Editing an antibody Fv against a bacterial acyl carrier protein

The target was a bacterial acyl carrier protein: MMSYSEILPQLFDTLKPFAKEGFRLKESTELVAELGLDSLQVMQVLLKIEDHFDISIPLNNLPNIRTVKDLGEEIEKLLKG

The starting Fv, numbered sequentially along each chain, was: VH: QITLKESGPTLVKPTQTLTLTCSFSGFSLSDDLVGAGWIRQPPGKALEWLALIRSSGRKFHTTSLKTRLTISKDTSKNQVVLTMTNMDPVDTATYYCARSSVEGGTLLVAFDIWGQGTTVTVSS VL: ELVLTQPPSVSAAPGQKVTISCSGSSSNFGVYRVSWYQQLPGTAPKLLIYDNNKRPSGIPDRFSGSKSGTSATLGITGLQTGDEADYYCGTAITLSSPFVFGGGTELTVL

Every structure and effect on binding described here was predicted by computation, not measured.

Round 1 tried VH G104D, and predicted affinity stayed about the same. Neither glycine nor aspartate at this CDR-H3 position made a steady contact with the target, so the new charge had no evident partner. The starting Fv remained the working design.

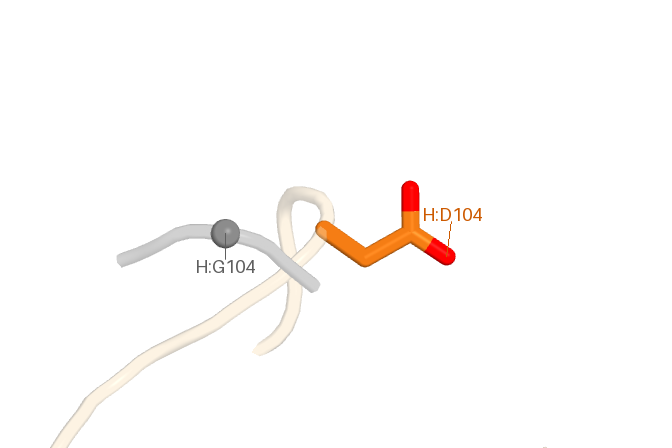
VH G104D, with the old binder laid onto the new pose, the old side chain gray and the new one orange; target residues, blue in close-ups, are too distant to appear here. These views use one predicted model apiece and draw its polar contacts as dashes; the discussion ignores those that don't recur across predictions.

Round 2 made VL S96R, which was predicted to be harmful and was dropped. The CDR-L3 serine had grazed target Leu47 and Glu50. Arginine might have seemed a natural partner for that glutamate, but the variant could not be placed reliably on the target, leaving the cause unclear.

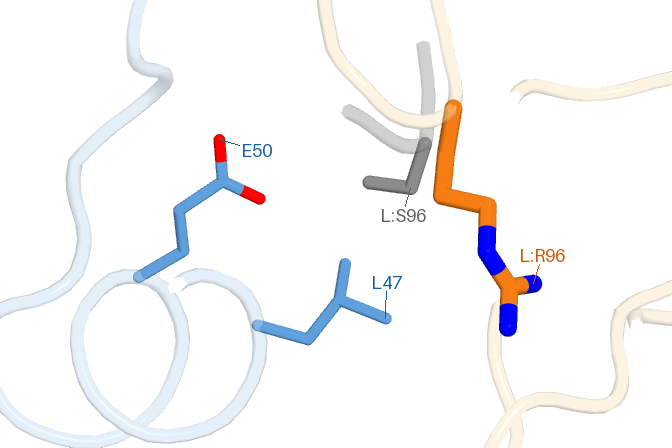
VL S96R beside target Leu47 and Glu50.

Round 3 combined VH F60S + VH V102I + VL R33S + VL I93D and scored below the working design. VH Phe60 had lightly touched target Ser56, VH Val102 target Leu40 and Leu47, and VL Ile93 target Leu59, while VL Arg33 had no steady partner. With no dependable pose, no single edit could be blamed, and the set was discarded.

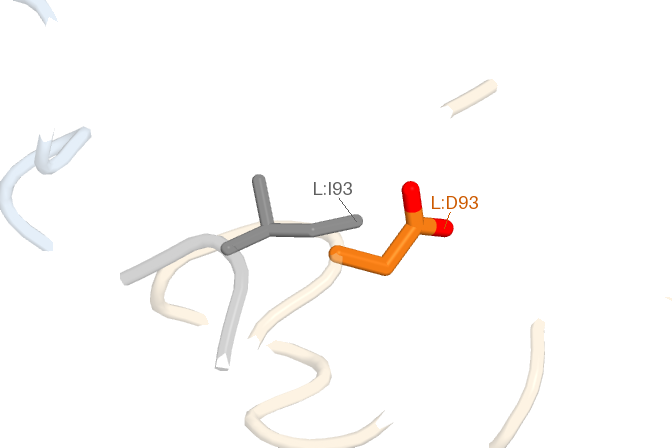
VL I93D, with the variant laid onto the earlier design's pose and no target residue near enough to draw.

In round 4, VH L108F was predicted to be tolerated, without a clear gain. The CDR-H3 leucine had rested against target Leu47. Phenylalanine lay against target Met43 and Leu59 instead, and VH Leu107 picked up target Leu40. This looked like an even trade of hydrophobic contacts, and it was not kept.

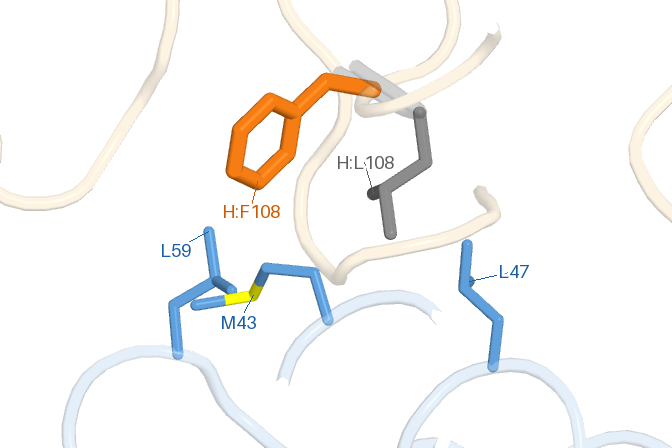
VH L108F with target Met43, Leu47 and Leu59.

Round 5 introduced VH D32E + VH S56T + VL N28Q + VL S96F, which scored about level with the working design. VH Glu32 preserved the salt bridge to target Lys48, and VH Thr56 the hydrogen bond to target Asp51. VL Gln28 added a hydrogen bond to target Asn60, and VL Phe96 settled against target Leu47 and Glu50. However, VH Leu108 and VL Leu95 came off target Leu47, and VH Arg58 stopped packing against target Asp51. Gains and losses may have cancelled, and the set was left out.

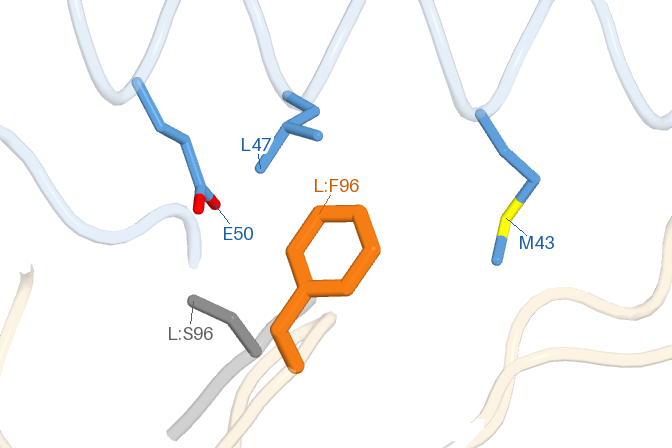
VL S96F with target Met43, Leu47 and Glu50.

Round 6 tested VL V31Y, and predicted affinity increased. Valine in CDR-L1 had covered target Leu59 and Asn60, and tyrosine held both while extending to target Pro63. Aromatic rings pack well against proline, so the extra reach plausibly contributed, even though VH Leu108 lost target Leu47. The edit entered the working design.

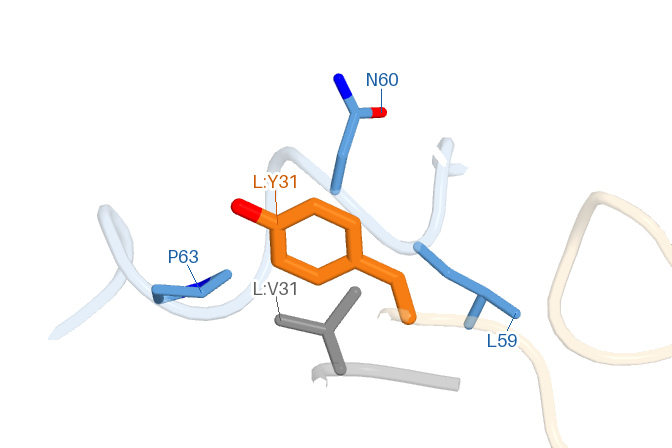
VL V31Y with target Leu59, Asn60 and Pro63.

With VL I93E in round 7, the Fv was predicted to bind more weakly, so isoleucine stayed. Both residues only brushed target Leu59. Elsewhere, VH Leu33 gained target Lys48 and VL Ser96 hydrogen-bonded to target Glu50, while VH Leu107 lost target Met43. These mixed shifts did not clearly explain the decline.

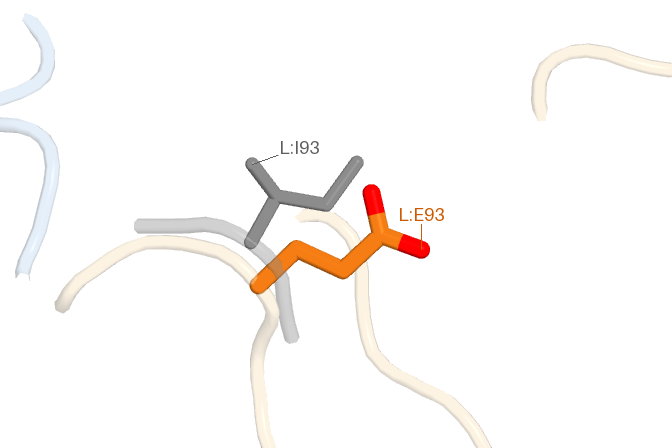
VL I93E, with no target residue within drawing distance.

Round 8 brought VH T106S + VH L107R + VH L108Q + VL S97T, a set that was predicted to be advantageous and was carried forward. The CDR-H3 leucines at 107 and 108 had packed against target Met43 and Leu59, respectively. VH Arg107 only skimmed target Met43, Leu59 and Leu62, and VH Gln108 target Leu59. VH position 106 stayed in marginal contact with target Met43, VL position 97 still had no steady partner, and VH Leu33 lost target Leu47. Polar residues may have suited a partly exposed loop, but the contacts did not account for the gain, and no edit could be credited alone.

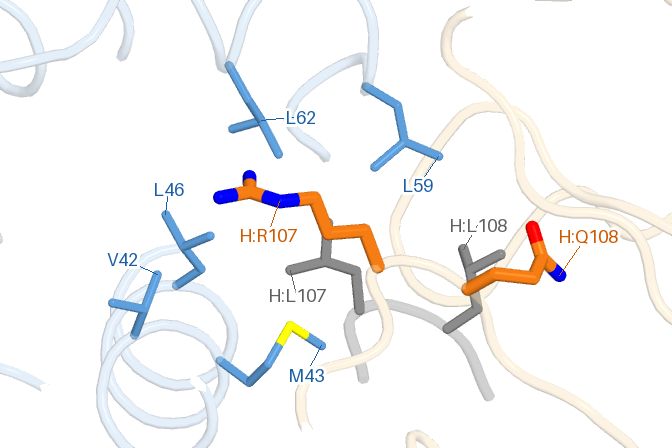
VH L107R + VH L108Q with target Val42, Met43, Leu46, Leu59 and Leu62.

Round 9 took VH F60S alone, which was predicted to be damaging and was set aside. The CDR-H2 residue lost its faint contact with target Ser56. Nearby VH Arg58 gained a salt bridge to target Glu50, but gave up its hydrogen bond to that residue's backbone and its packing and salt bridge with target Asp51. The phenyl ring may therefore have helped position the arginine.

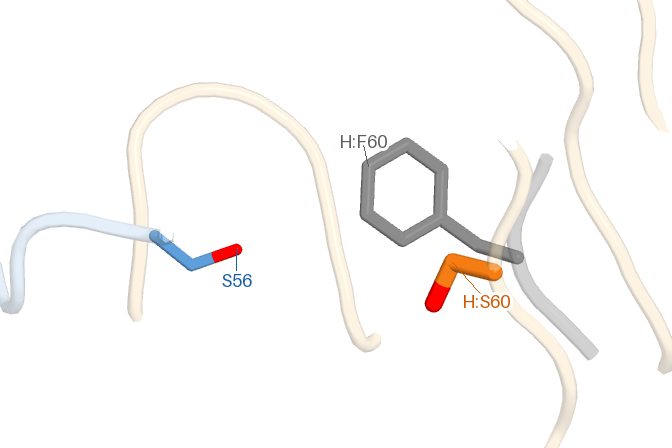
VH F60S beside target Ser56.

Round 10 made VL L95I, and the variant was predicted to bind more tightly. The CDR-L3 leucine had lain against target Met43, Leu46 and Leu47. Isoleucine let go of target Leu46, while VH Arg54 gained a salt bridge to target Glu50. Branching closer to the backbone perhaps let the target helix sit in a way that favored this pairing. The variant became the working design.

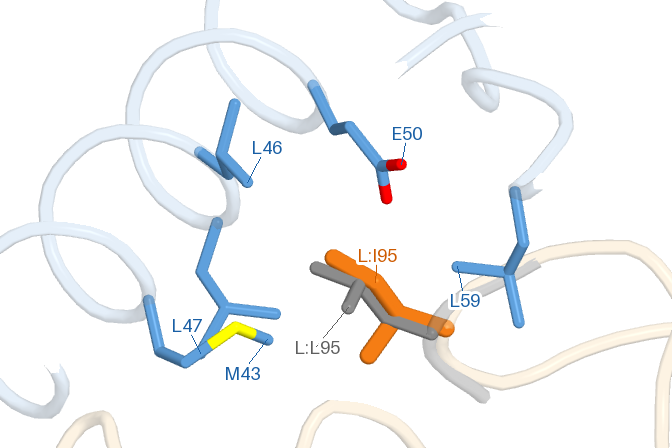
VL L95I with target Met43, Leu46, Leu47, Glu50 and Leu59.

Round 11 repeated VH G104D, and predicted affinity decreased sharply, so glycine stayed. The position still lacked a steady target contact. VL Ile95 gained target Leu46, but VH Arg54 lost its salt bridge to target Glu50 and VH Arg58 its packing with target Ile55. Since the same edit had been predicted to be harmless in round 1, its cost apparently depended on the intervening edits, perhaps because the altered CDR-H3 relied more on glycine's flexibility.

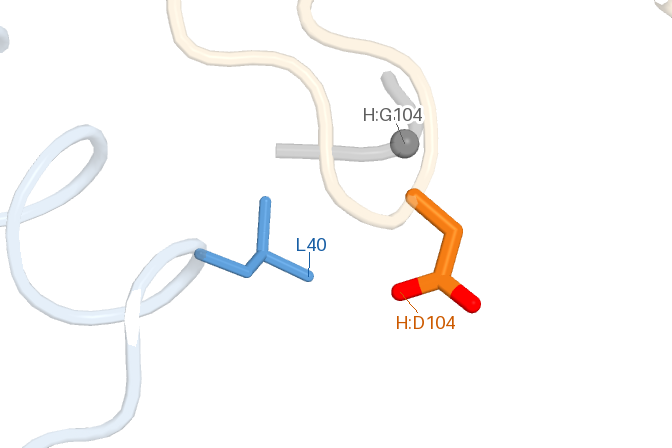
VH G104D near target Leu40.

In round 12, VH D32Y + VH G105A + VL T94R + VL I95T scored far below the working design and was rejected. It removed the acid paired with target Lys48, enlarged a glycine bordering target Ser39, Leu40 and Met43, and replaced the threonine lying against target Ser56 and Ile57. It also put a smaller, polar residue where isoleucine had met target Met43 and Leu47. Any of these could have hurt, and no reliable pose emerged.

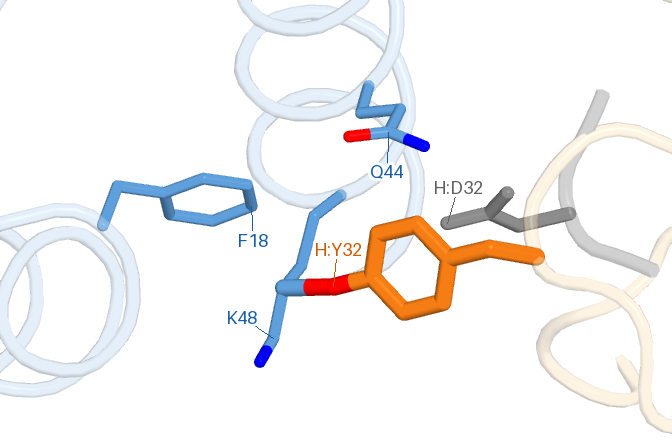
VH D32Y with target Phe18, Gln44 and Lys48.

Round 13 tried VL Y31F, which was predicted to be harmful, and tyrosine was retained. Phenylalanine still covered target Leu59, Asn60 and Pro63, so ring contact was evidently not the whole story. VH Arg54 lost its salt bridge to target Glu50 and VH Arg58 its packing with target Ile55, suggesting that the hydroxyl influenced how the Fv sat.

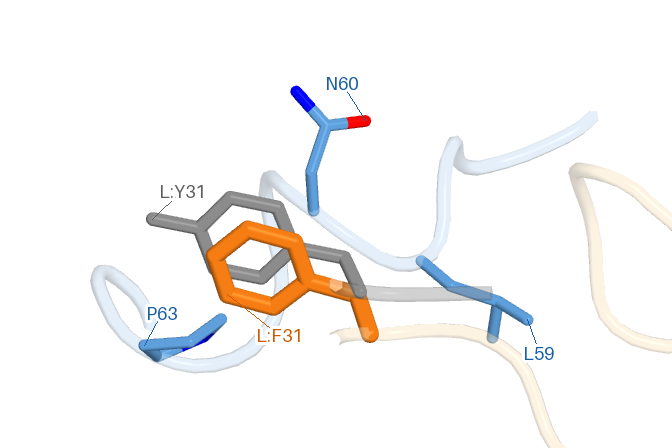
VL Y31F with target Leu59, Asn60 and Pro63.

Round 14 returned to VL I93E, and predicted affinity decreased. By then VL Ile93 formed a backbone-to-backbone hydrogen bond with target Leu59, which glutamate preserved. The contacts offered no explanation, and the edit was dropped.

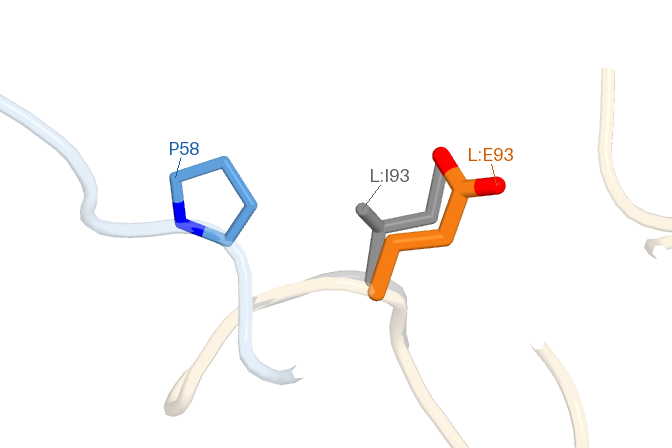
VL I93E near target Pro58.

Round 15 combined VH L33T + VH R54L + VH G105K + VL T94N, predicted to be severely damaging. VH Leu33 had packed against target Leu40 and Gln44, VH Gly105 had bordered target Ser39, Leu40 and Met43, and VL Thr94 had met target Ser56 and Ile57. Leucine could not reproduce the salt bridges from VH Arg54 to target Glu50 and Asp51, a plausible cost that was never isolated. The variant had no trustworthy pose and was discarded.

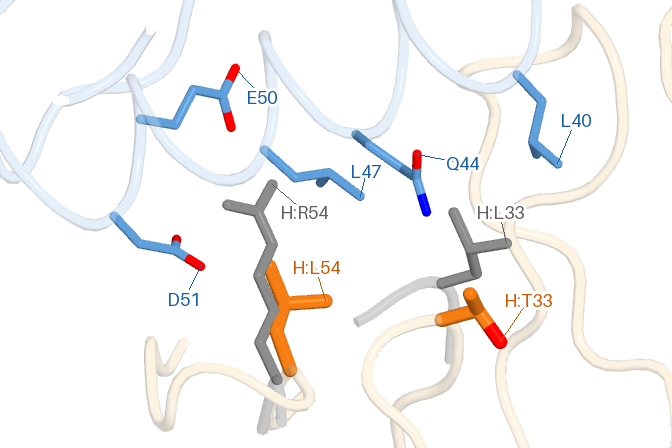
VH R54L + VH L33T, with the variant laid onto the earlier design's pose, beside target Leu40, Gln44, Leu47, Glu50 and Asp51.

Round 16 tested VL I93M, which scored below the working design and was not adopted. The backbone hydrogen bond to target Leu59 survived and VL Ile95 gained target Leu46, but VH Arg54 lost its salt bridge to target Glu50. As both charged glutamate and hydrophobic methionine fell short, isoleucine's branched shape may have supported CDR-L3.

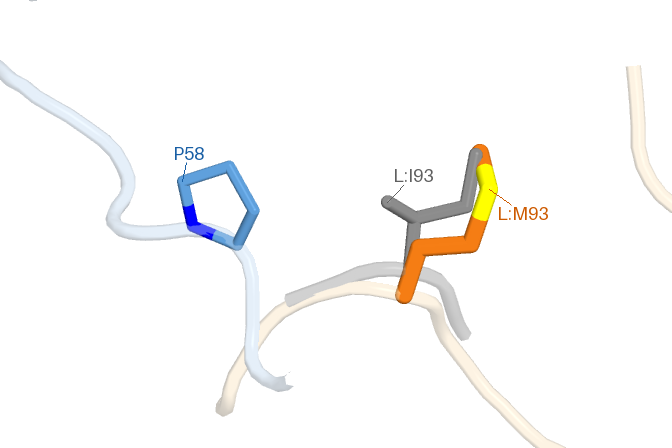
VL I93M near target Pro58.

The best design overall was the working design from round 10: VH: QITLKESGPTLVKPTQTLTLTCSFSGFSLSDDLVGAGWIRQPPGKALEWLALIRSSGRKFHTTSLKTRLTISKDTSKNQVVLTMTNMDPVDTATYYCARSSVEGGSRQVAFDIWGQGTTVTVSS VL: ELVLTQPPSVSAAPGQKVTISCSGSSSNFGYYRVSWYQQLPGTAPKLLIYDNNKRPSGIPDRFSGSKSGTSATLGITGLQTGDEADYYCGTAITISTPFVFGGGTELTVL

It carried VH T106S + VH L107R + VH L108Q + VL V31Y + VL L95I + VL S97T and scored far above the starting Fv, with moderate confidence in its predicted interface.

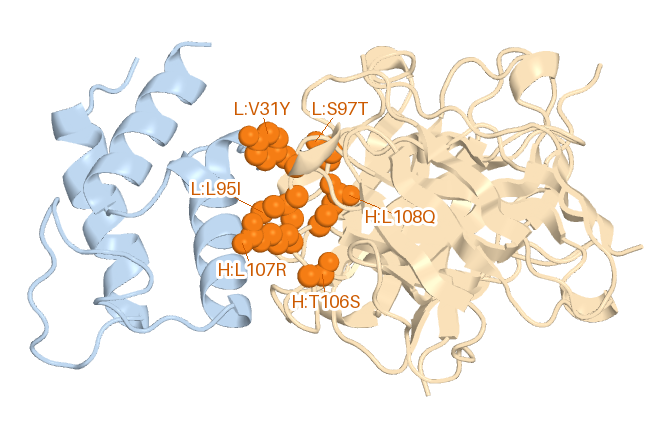
The whole final complex, with the target pale blue, the binder pale orange and side chains that differ from the start as orange spheres.

Taken together, the predictions favored a binder that met the target's charges with VH and much of its hydrophobic surface with VL. In VH, that meant an acid at 32 for target Lys48, a small hydroxyl residue at 56 for target Asp51, and arginines at 54 and 58 for the target's acidic patch of Glu50, Asp51 and Asp54. In VL, they favored tyrosine over valine or phenylalanine at 31, against target Leu59, Asn60 and Pro63, and isoleucine over leucine at 95, against target Met43 and Leu47. Polar residues at VH 107 and 108 were favored only as part of a set. The predictions argued against arginine at VL 96 and against the replacements tried for VL Ile93, VH Phe60 and, in the edited Fv, VH Gly104, although those residues made little or no side-chain contact with the target.